User: How does a nanobody grip a mostly helical surface where greasy side chains lie among polar and charged ones? The target is L-idonate 5-dehydrogenase from Micrococcaceae, possibly just one domain of it.

Target sequence: MERRSLNRPVLEKYLREHALASQMCLRYLGAVCHQWRNTDLGPELAKMYEQVRDDHNDLRAIMGRLGFEEISGCRVRIGNKCLSDRFSTIKMGIPPTMAGTQMQLDAVCGLLSSKLAMWNTLLSLVTSEERLNPVELISLAERGQWQIDRVHSLSSQMRPEQFTYTRR

Starting nanobody: QVQLQESGGGLVQAGGSLRLSCAASGRTDSLDLMAWFRQTPGKEREFVAAIDLSDDSTLYADSVKGRLTISRGNAKNTVSLQMNVLKPDDTAVYYCAALDLAFSSISVYWGQGTQVTVSS

This is the structural model for those sequences.
Amino acid sequence: MERRSLNRPVLEKYLREHALASQMCLRYLGAVCHQWRNTDLGPELAKMYEQVRDDHNDLRAIMGRLGFEEISGCRVRIGNKCLSDRFSTIKMGIPPTMAGTQMQLDAVCGLLSSKLAMWNTLLSLVTSEERLNPVELISLAERGQWQIDRVHSLSSQMRPEQFTYTRR
Amino acid sequence: QVQLQESGGGLVQAGGSLRLSCAASGRTDSLDLMAWFRQTPGKEREFVAAIDLSDDSTLYADSVKGRLTISRGNAKNTVSLQMNVLKPDDTAVYYCAALDLAFSSISVYWGQGTQVTVSS
Repeated sequence: MERRSLNRPVLEKYLREHALASQMCLRYLGAVCHQWRNTDLGPELAKMYEQVRDDHNDLRAIMGRLGFEEISGCRVRIGNKCLSDRFSTIKMGIPPTMAGTQMQLDAVCGLLSSKLAMWNTLLSLVTSEERLNPVELISLAERGQWQIDRVHSLSSQMRPEQFTYTRR
Repeated sequence: QVQLQESGGGLVQAGGSLRLSCAASGRTDSLDLMAWFRQTPGKEREFVAAIDLSDDSTLYADSVKGRLTISRGNAKNTVSLQMNVLKPDDTAVYYCAALDLAFSSISVYWGQGTQVTVSS
């Protein structure tokens, strides 16, 4: 019986690309949170941002357990910033803060969908890699689906505020 | 739409054996994994075992390795959990799960559960 072995270099590249996409998702969602902070939706947007940030941190922890060291990917000096994240942002196109709210929500929805595909990819590998935890991954995938559904709902609520007005 | 039906639970004395079965019906052609989970009152659901439907590779929780075995049943999209050398700590509701890991969505289907009680 031939068991499939994990192609670790391909998986590492895939997860690093998703880690960058996750950072971009947080930047788009953060822009929405800031712009709508003083509305009835502000608290819900802030809570979603925190949950998506927690998912990003969980991805980094999973990568660490897999031996894909991201801890030293940033030059940490007194007063210095991590330059690698800055260069990645420049390559991703229009900065999140320059896009209108609906474009930001559309970008968040697409990036959350991509993240869910990543969780499903990891779930499909749990029998090939014991360091992947199926309980954790099912929870992340279910939470990701909830986030997508919630962004769709928020988008429906926010479209009239962006594109229409009430005549008086 | 997938329905899961567990069977084989019951009462058994410590050291005994049970065989659980789970049959998937409905739109089962896209299922990727089937698994067993268990839950005791007041505790979180615990992973027990999984099988990849494409190549029959398996994964077990450390707490059950060597005692419990997941395998494919004779029917398509049927799995079994052979449970040997049962301990009172194995007492739980056992749930079958099936996972459809489509690109941009997750569908996790759960059975109603079957009670396993191990008396000392």

Expert: It has to cover the hydrophobic groups without stranding polar ones away from water. Every structure and outcome here is a computed prediction, with no laboratory measurement behind it. Numbering runs sequentially along each chain, without an antibody scheme.

At the start, the binder's CDR3 lies along the target helices bearing N120 and I138, CDR2 meets the target's T127, and framework K65 forms a salt bridge with the target's E130. Each round is compared with the baseline, the best design so far.

User: What happens with S to N at position 54 in CDR2 and L to R at position 101 in CDR3?

Expert: Predicted affinity is far lower, so the baseline stays. The binder's L101 rests against the target's N120, L123 and S124, while S54 has no steady contact. The variant cannot be placed reliably. Burying arginine's charge may be costly, though the mutations are not separated.

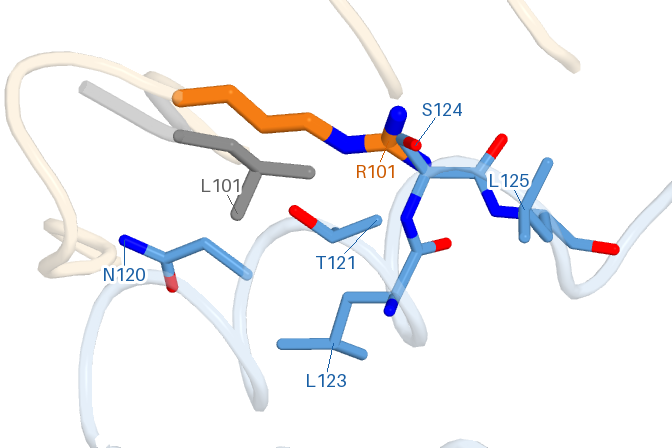
L to R at position 101, overlaid on the baseline pose near target N120, L123 and S124, with the old side chain gray, the new one orange and target residues blue. Here and below, any dashes link polar atoms that lie close in one sampled model; the text goes by what most predictions agree on, which may be fewer bonds.

User: And L to I at position 99 with L to F at position 101, both in CDR3?

Expert: This is expected to be a much weaker binder and is dropped. Both leucines touch the target's L123, and L99 also reaches its I138. Again no trustworthy pose emerges. The replacements are hydrophobic too, so shape may be the difficulty.

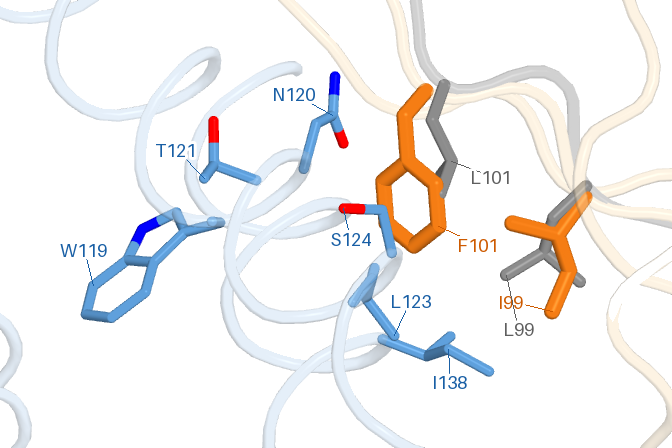
L to I at position 99 and L to F at position 101, overlaid on the baseline pose near target N120, L123 and I138.

User: What about D to N at position 52 in CDR2 and I to F at position 106 in CDR3?

Expert: Predicted affinity is far higher, and both mutations enter the baseline. Like aspartate, the binder's N52 lies against the target's T127, but its amide, which can donate hydrogen bonds, adds one to the backbone of target S124.

The binder's I106 contacts the target's L116 and A141. F106 also covers L123, I138 and E142 there and makes a backbone hydrogen bond to Q145. The ring plausibly fills space between the helices, but either mutation could contribute.

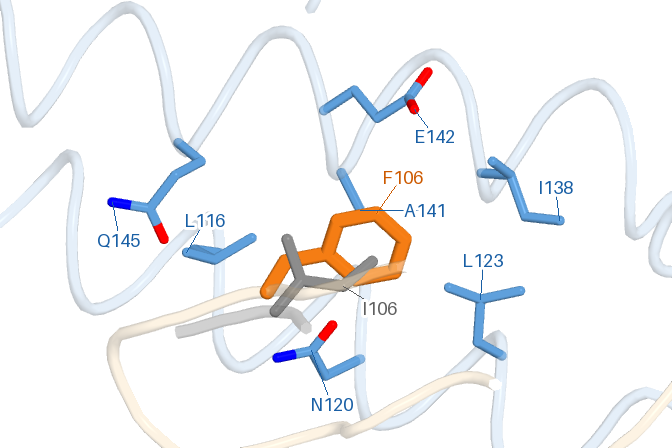
I to F at position 106, with target L116, L123, I138, A141, E142 and Q145.

User: What does S to A at position 54 do?

Expert: Predicted affinity is about the same, and serine stays. Neither residue holds a lasting contact with the target, so the hydroxyl seems to matter little.

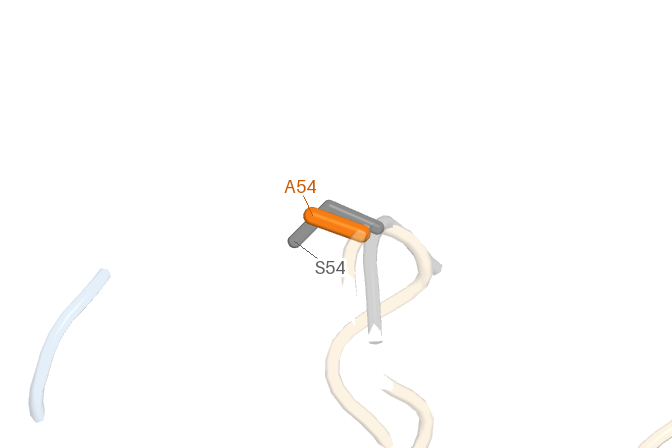
S to A at position 54, with no target residue close enough to draw.

User: How about D to W at position 55 and S to G at position 57, in CDR2?

Expert: The pair is expected to bind about as well as the baseline, which stands. The binder's W55 lies against the target's R4, which aspartate only grazes. Glycine, however, loses the hydrogen bond from binder S57 to target T127. Gain and loss may cancel, or both may be small.

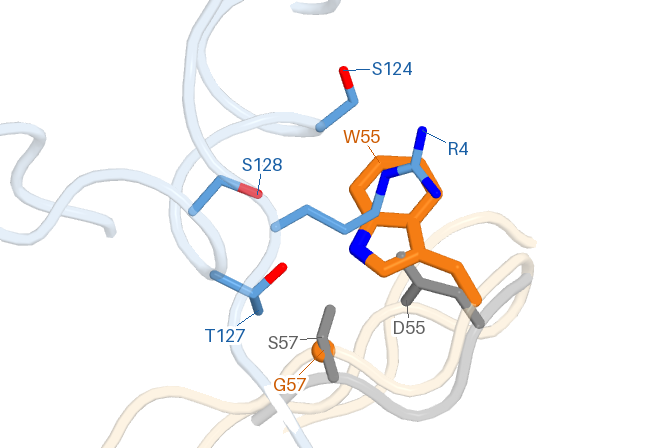
D to W at position 55 and S to G at position 57, with target R4 and T127.

User: And L to F at position 59, also in CDR2?

Expert: That is expected to be a weaker binder, so leucine stays. The binder's L59 fits against the target's V126, T127 and P134. The ring keeps the latter two but trades V126 for E130, and binder T58 gains a backbone hydrogen bond to target R3. Exchanging a hydrophobic neighbor for a charged one probably suits phenylalanine poorly.

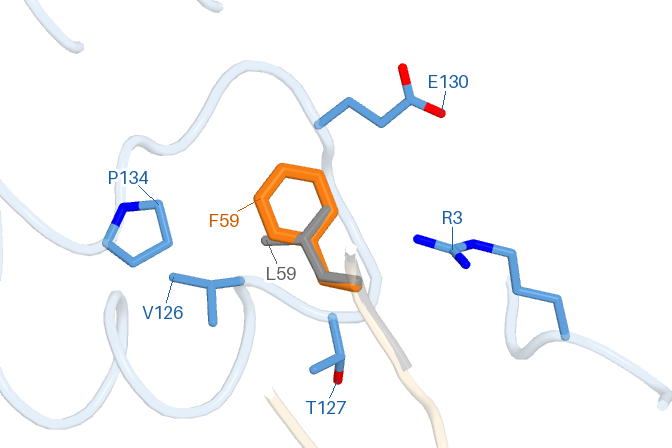
L to F at position 59, with target V126, T127, E130 and P134.

User: What about S to Q at position 57 with F to K at position 106?

Expert: Predicted affinity is lower, and neither is kept. The binder's Q57 loses serine's hydrogen bond to target T127, and K106 gives up the ring's broad packing, merely brushing target Q145.

The pose shifts: binder L99 leaves target I138, and binder L101 leaves target L123 and S124. New contacts from the binder's S107 and W110 apparently cannot compensate. A charge likely fits badly in the ring's largely hydrophobic seat, though glutamine may share the blame.

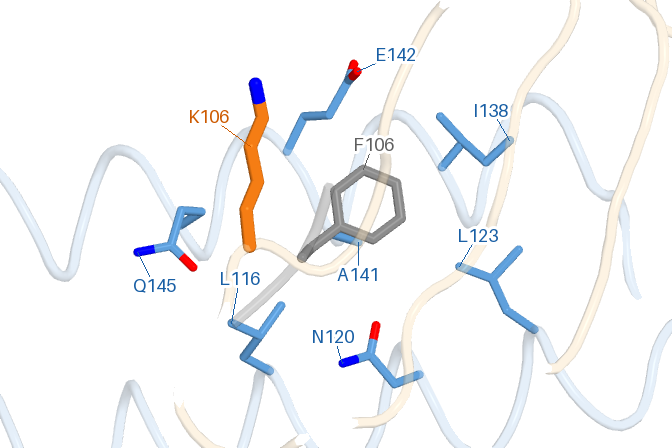
F to K at position 106, with target L116, L123, I138 and Q145.

User: What comes of F to A at position 103 and V to I at position 108, in CDR3?

Expert: The result is expected to be a stronger binder and becomes the baseline. The binder's F103 sits against the target's A117, which alanine hardly reaches. Binder V108 only skims target E142, whereas I108 settles against target I138. That added hydrophobic contact may help, as may shedding a bulky ring.

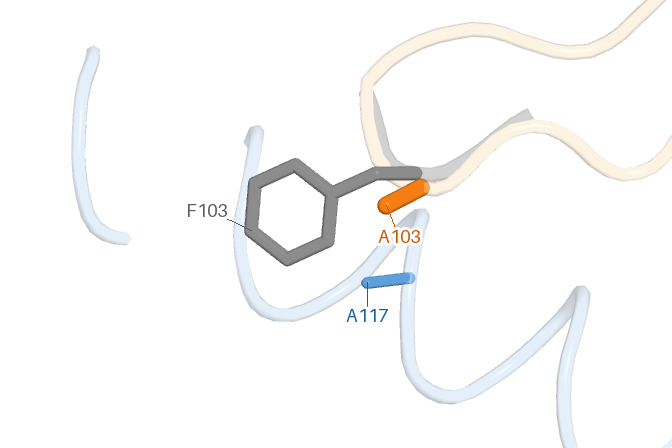
F to A at position 103, with target A117.

User: And L to F at position 33 in CDR1, with S to Y at position 57?

Expert: Predicted affinity is lower, leaving the baseline unchanged. The binder's F33 presses on the target's S124 and V126, where leucine is only loosely engaged. Binder Y57 gives up the bond to target T127 and meets the target's M1, E2 and R4 instead. Binder N52 loses both its contacts, suggesting that the rings disturb this polar patch.

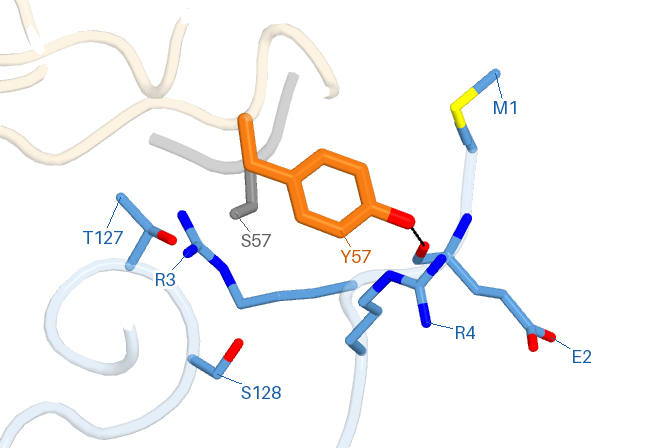
S to Y at position 57, with target M1, E2, R4 and T127.

User: What about N to S at position 52 and A to S at position 103?

Expert: There is little change in predicted affinity, and neither is adopted. The binder's S52 loses the hydrogen bond to target S124 and scarcely touches T127. Binder S103 replaces alanine's faint contact with a backbone-to-backbone hydrogen bond to target A117, perhaps offsetting that loss.

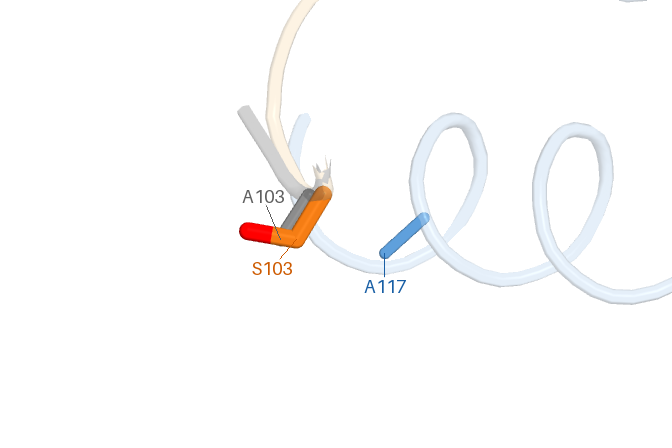
A to S at position 103, with target A117.

User: What does D to E at position 100 in CDR3 do?

Expert: Predicted affinity is higher, so E100 joins the baseline. Neither acid touches the target consistently, and the contacts do not explain the gain. An effect on loop shape is only a guess.

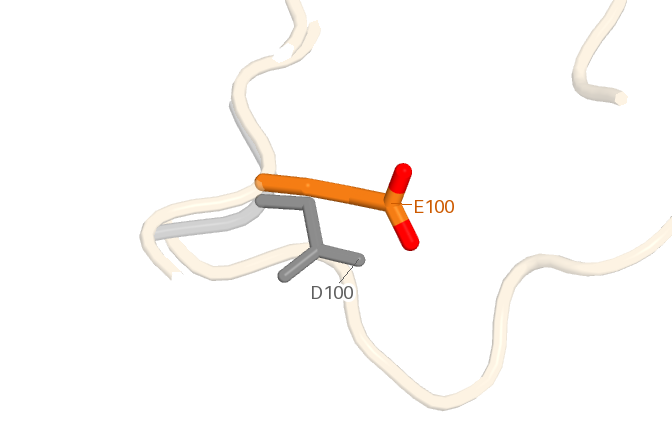
D to E at position 100, with no target residue close enough to draw.

User: And S to A at position 54 on this baseline?

Expert: Again predicted affinity is essentially unchanged, and serine remains. Both side chains still lack a steady partner on the target.

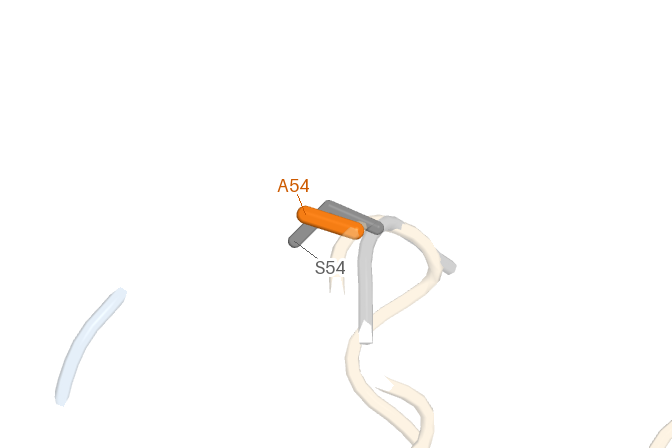
S to A at position 54, with no target residue near enough to show.

User: How about L to Q at position 101 and A to Y at position 102, in CDR3?

Expert: The variant is expected to be a far weaker binder and is set aside. The binder's Q101 touches target N120 and hydrogen-bonds to its backbone, but loses leucine's packing against L123 and S124. Binder Y102 loses alanine's backbone hydrogen bond to target N120. Those losses seem to outweigh new contacts from the binder's S104 and I108.

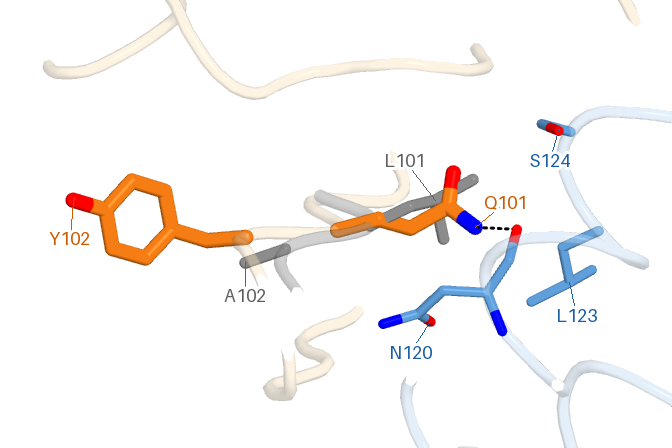
L to Q at position 101 and A to Y at position 102, with target N120, L123 and S124.

User: What about A to L at position 50 in CDR2, with F to M at position 106?

Expert: Predicted affinity stays roughly level, so the baseline holds. The binder's L50 reaches target V126, where alanine only grazes T127. Binder M106 keeps the target's A141, E142 and Q145 and adds N120, but loses L116, L123 and I138.

Binder L33 and F47 also gain hydrophobic contacts, while N52 comes off target T127. Methionine may be a workable substitute, with packing elsewhere making up the difference.

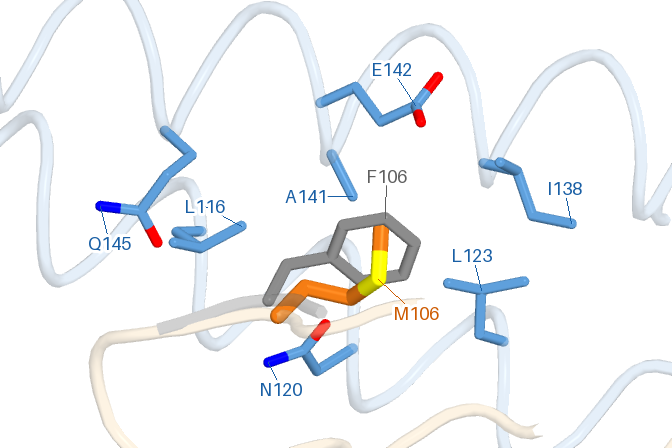
F to M at position 106, with target L116, N120, L123, I138, A141, E142 and Q145.

User: And L to H at position 33 with S to F at position 57?

Expert: Predicted affinity is far lower, and both are discarded. In the baseline, binder L33 lightly touches target L123, V126 and T127, and binder S57 bonds to that threonine. The variant has no dependable pose to inspect, but two rings may again crowd this region.

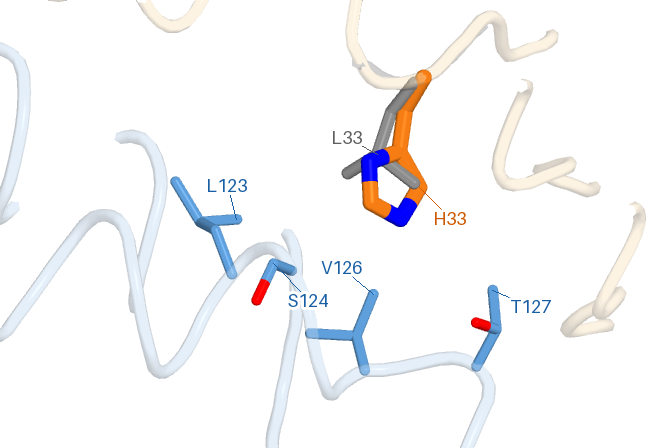
L to H at position 33, overlaid on the baseline pose near target L123, V126 and T127.

User: What happens with A to F at position 103 and I to V at position 108?

Expert: This is expected to be a weaker binder, so A103 and I108 stay. The binder's F103 regains target A117 and its D56 picks up target M1, but V108 trades target I138 for E142. Reversing the earlier pair supports its value without showing which mutation matters more.

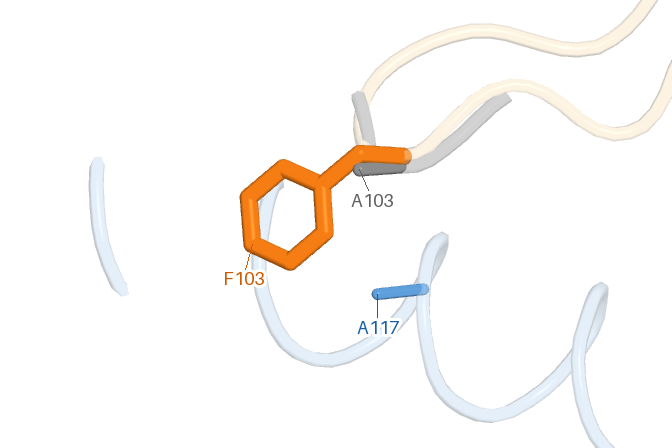
A to F at position 103, with target A117.

User: What about L to F at position 101 and A to N at position 102?

Expert: Predicted affinity is lower, and the baseline is retained. The binder's F101 keeps leucine's partners, target N120, L123 and S124, and binder N102 preserves the backbone bond to N120. Binder F47 and I108 even gain contacts, so the contacts leave this loss unexplained.

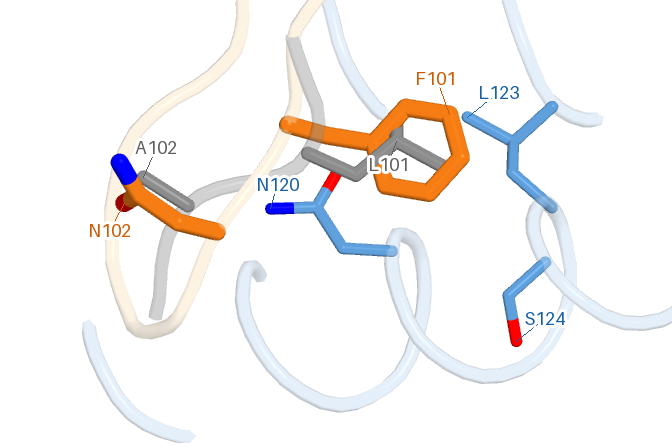
L to F at position 101 and A to N at position 102, with target N120, L123 and S124.

User: And T to R at position 58 in CDR2, with I to F at position 108?

Expert: The pair is expected to be a much weaker binder and is not carried forward. Either residue at binder position 58 just brushes target T127, and either at 108 lies against target I138. The contacts offer no explanation, though added bulk or charge could be responsible.

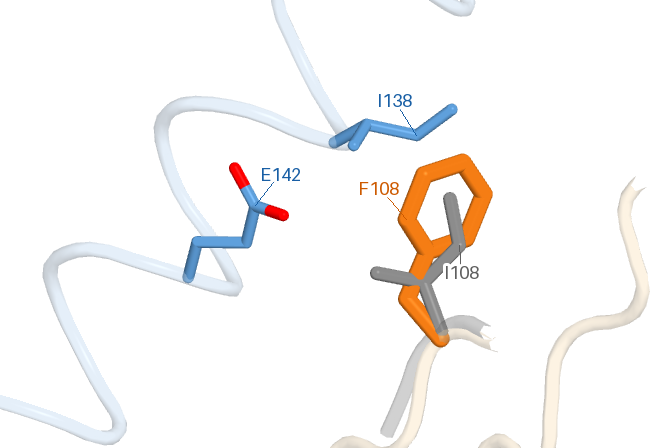
I to F at position 108, with target I138 and E142.

User: Which design comes out best overall?

Expert: The one carrying N52, E100, A103, F106 and I108. Its predicted affinity is far higher than the starting nanobody's, and its interface is modelled with confidence.

Final sequence: QVQLQESGGGLVQAGGSLRLSCAASGRTDSLDLMAWFRQTPGKEREFVAAINLSDDSTLYADSVKGRLTISRGNAKNTVSLQMNVLKPDDTAVYYCAALELAASSFSIYWGQGTQVTVSS

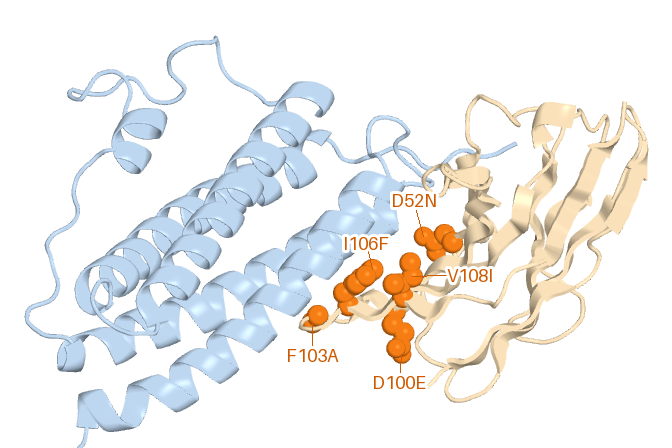
The final complex, with the target pale blue, the binder pale orange and side chains that differ from the start as orange spheres.

User: So what does this target want from a binder?

Expert: The predictions favor hydrophobic CDR3 side chains over the target's L116, L123 and I138: leucines at binder positions 99 and 101, phenylalanine at 106 and isoleucine at 108. Methionine at 106 is tolerated alongside L50. The backbones of binder A102 and S105 supply hydrogen bonds to target N120, and glutamate is preferred to aspartate at 100 for unclear reasons.

Around the target's S124 and T127, they favor compact polar residues such as binder N52 and S57, although each can be replaced in certain pairs. Binder L59 covers target V126 and P134, and binder K65 pairs with target E130.

They disfavor phenylalanine at binder position 59. With the caution that these mutations all come in pairs, they also argue against replacing L101, putting lysine at 106, or adding rings at 33, 57, 102, 103 or 108.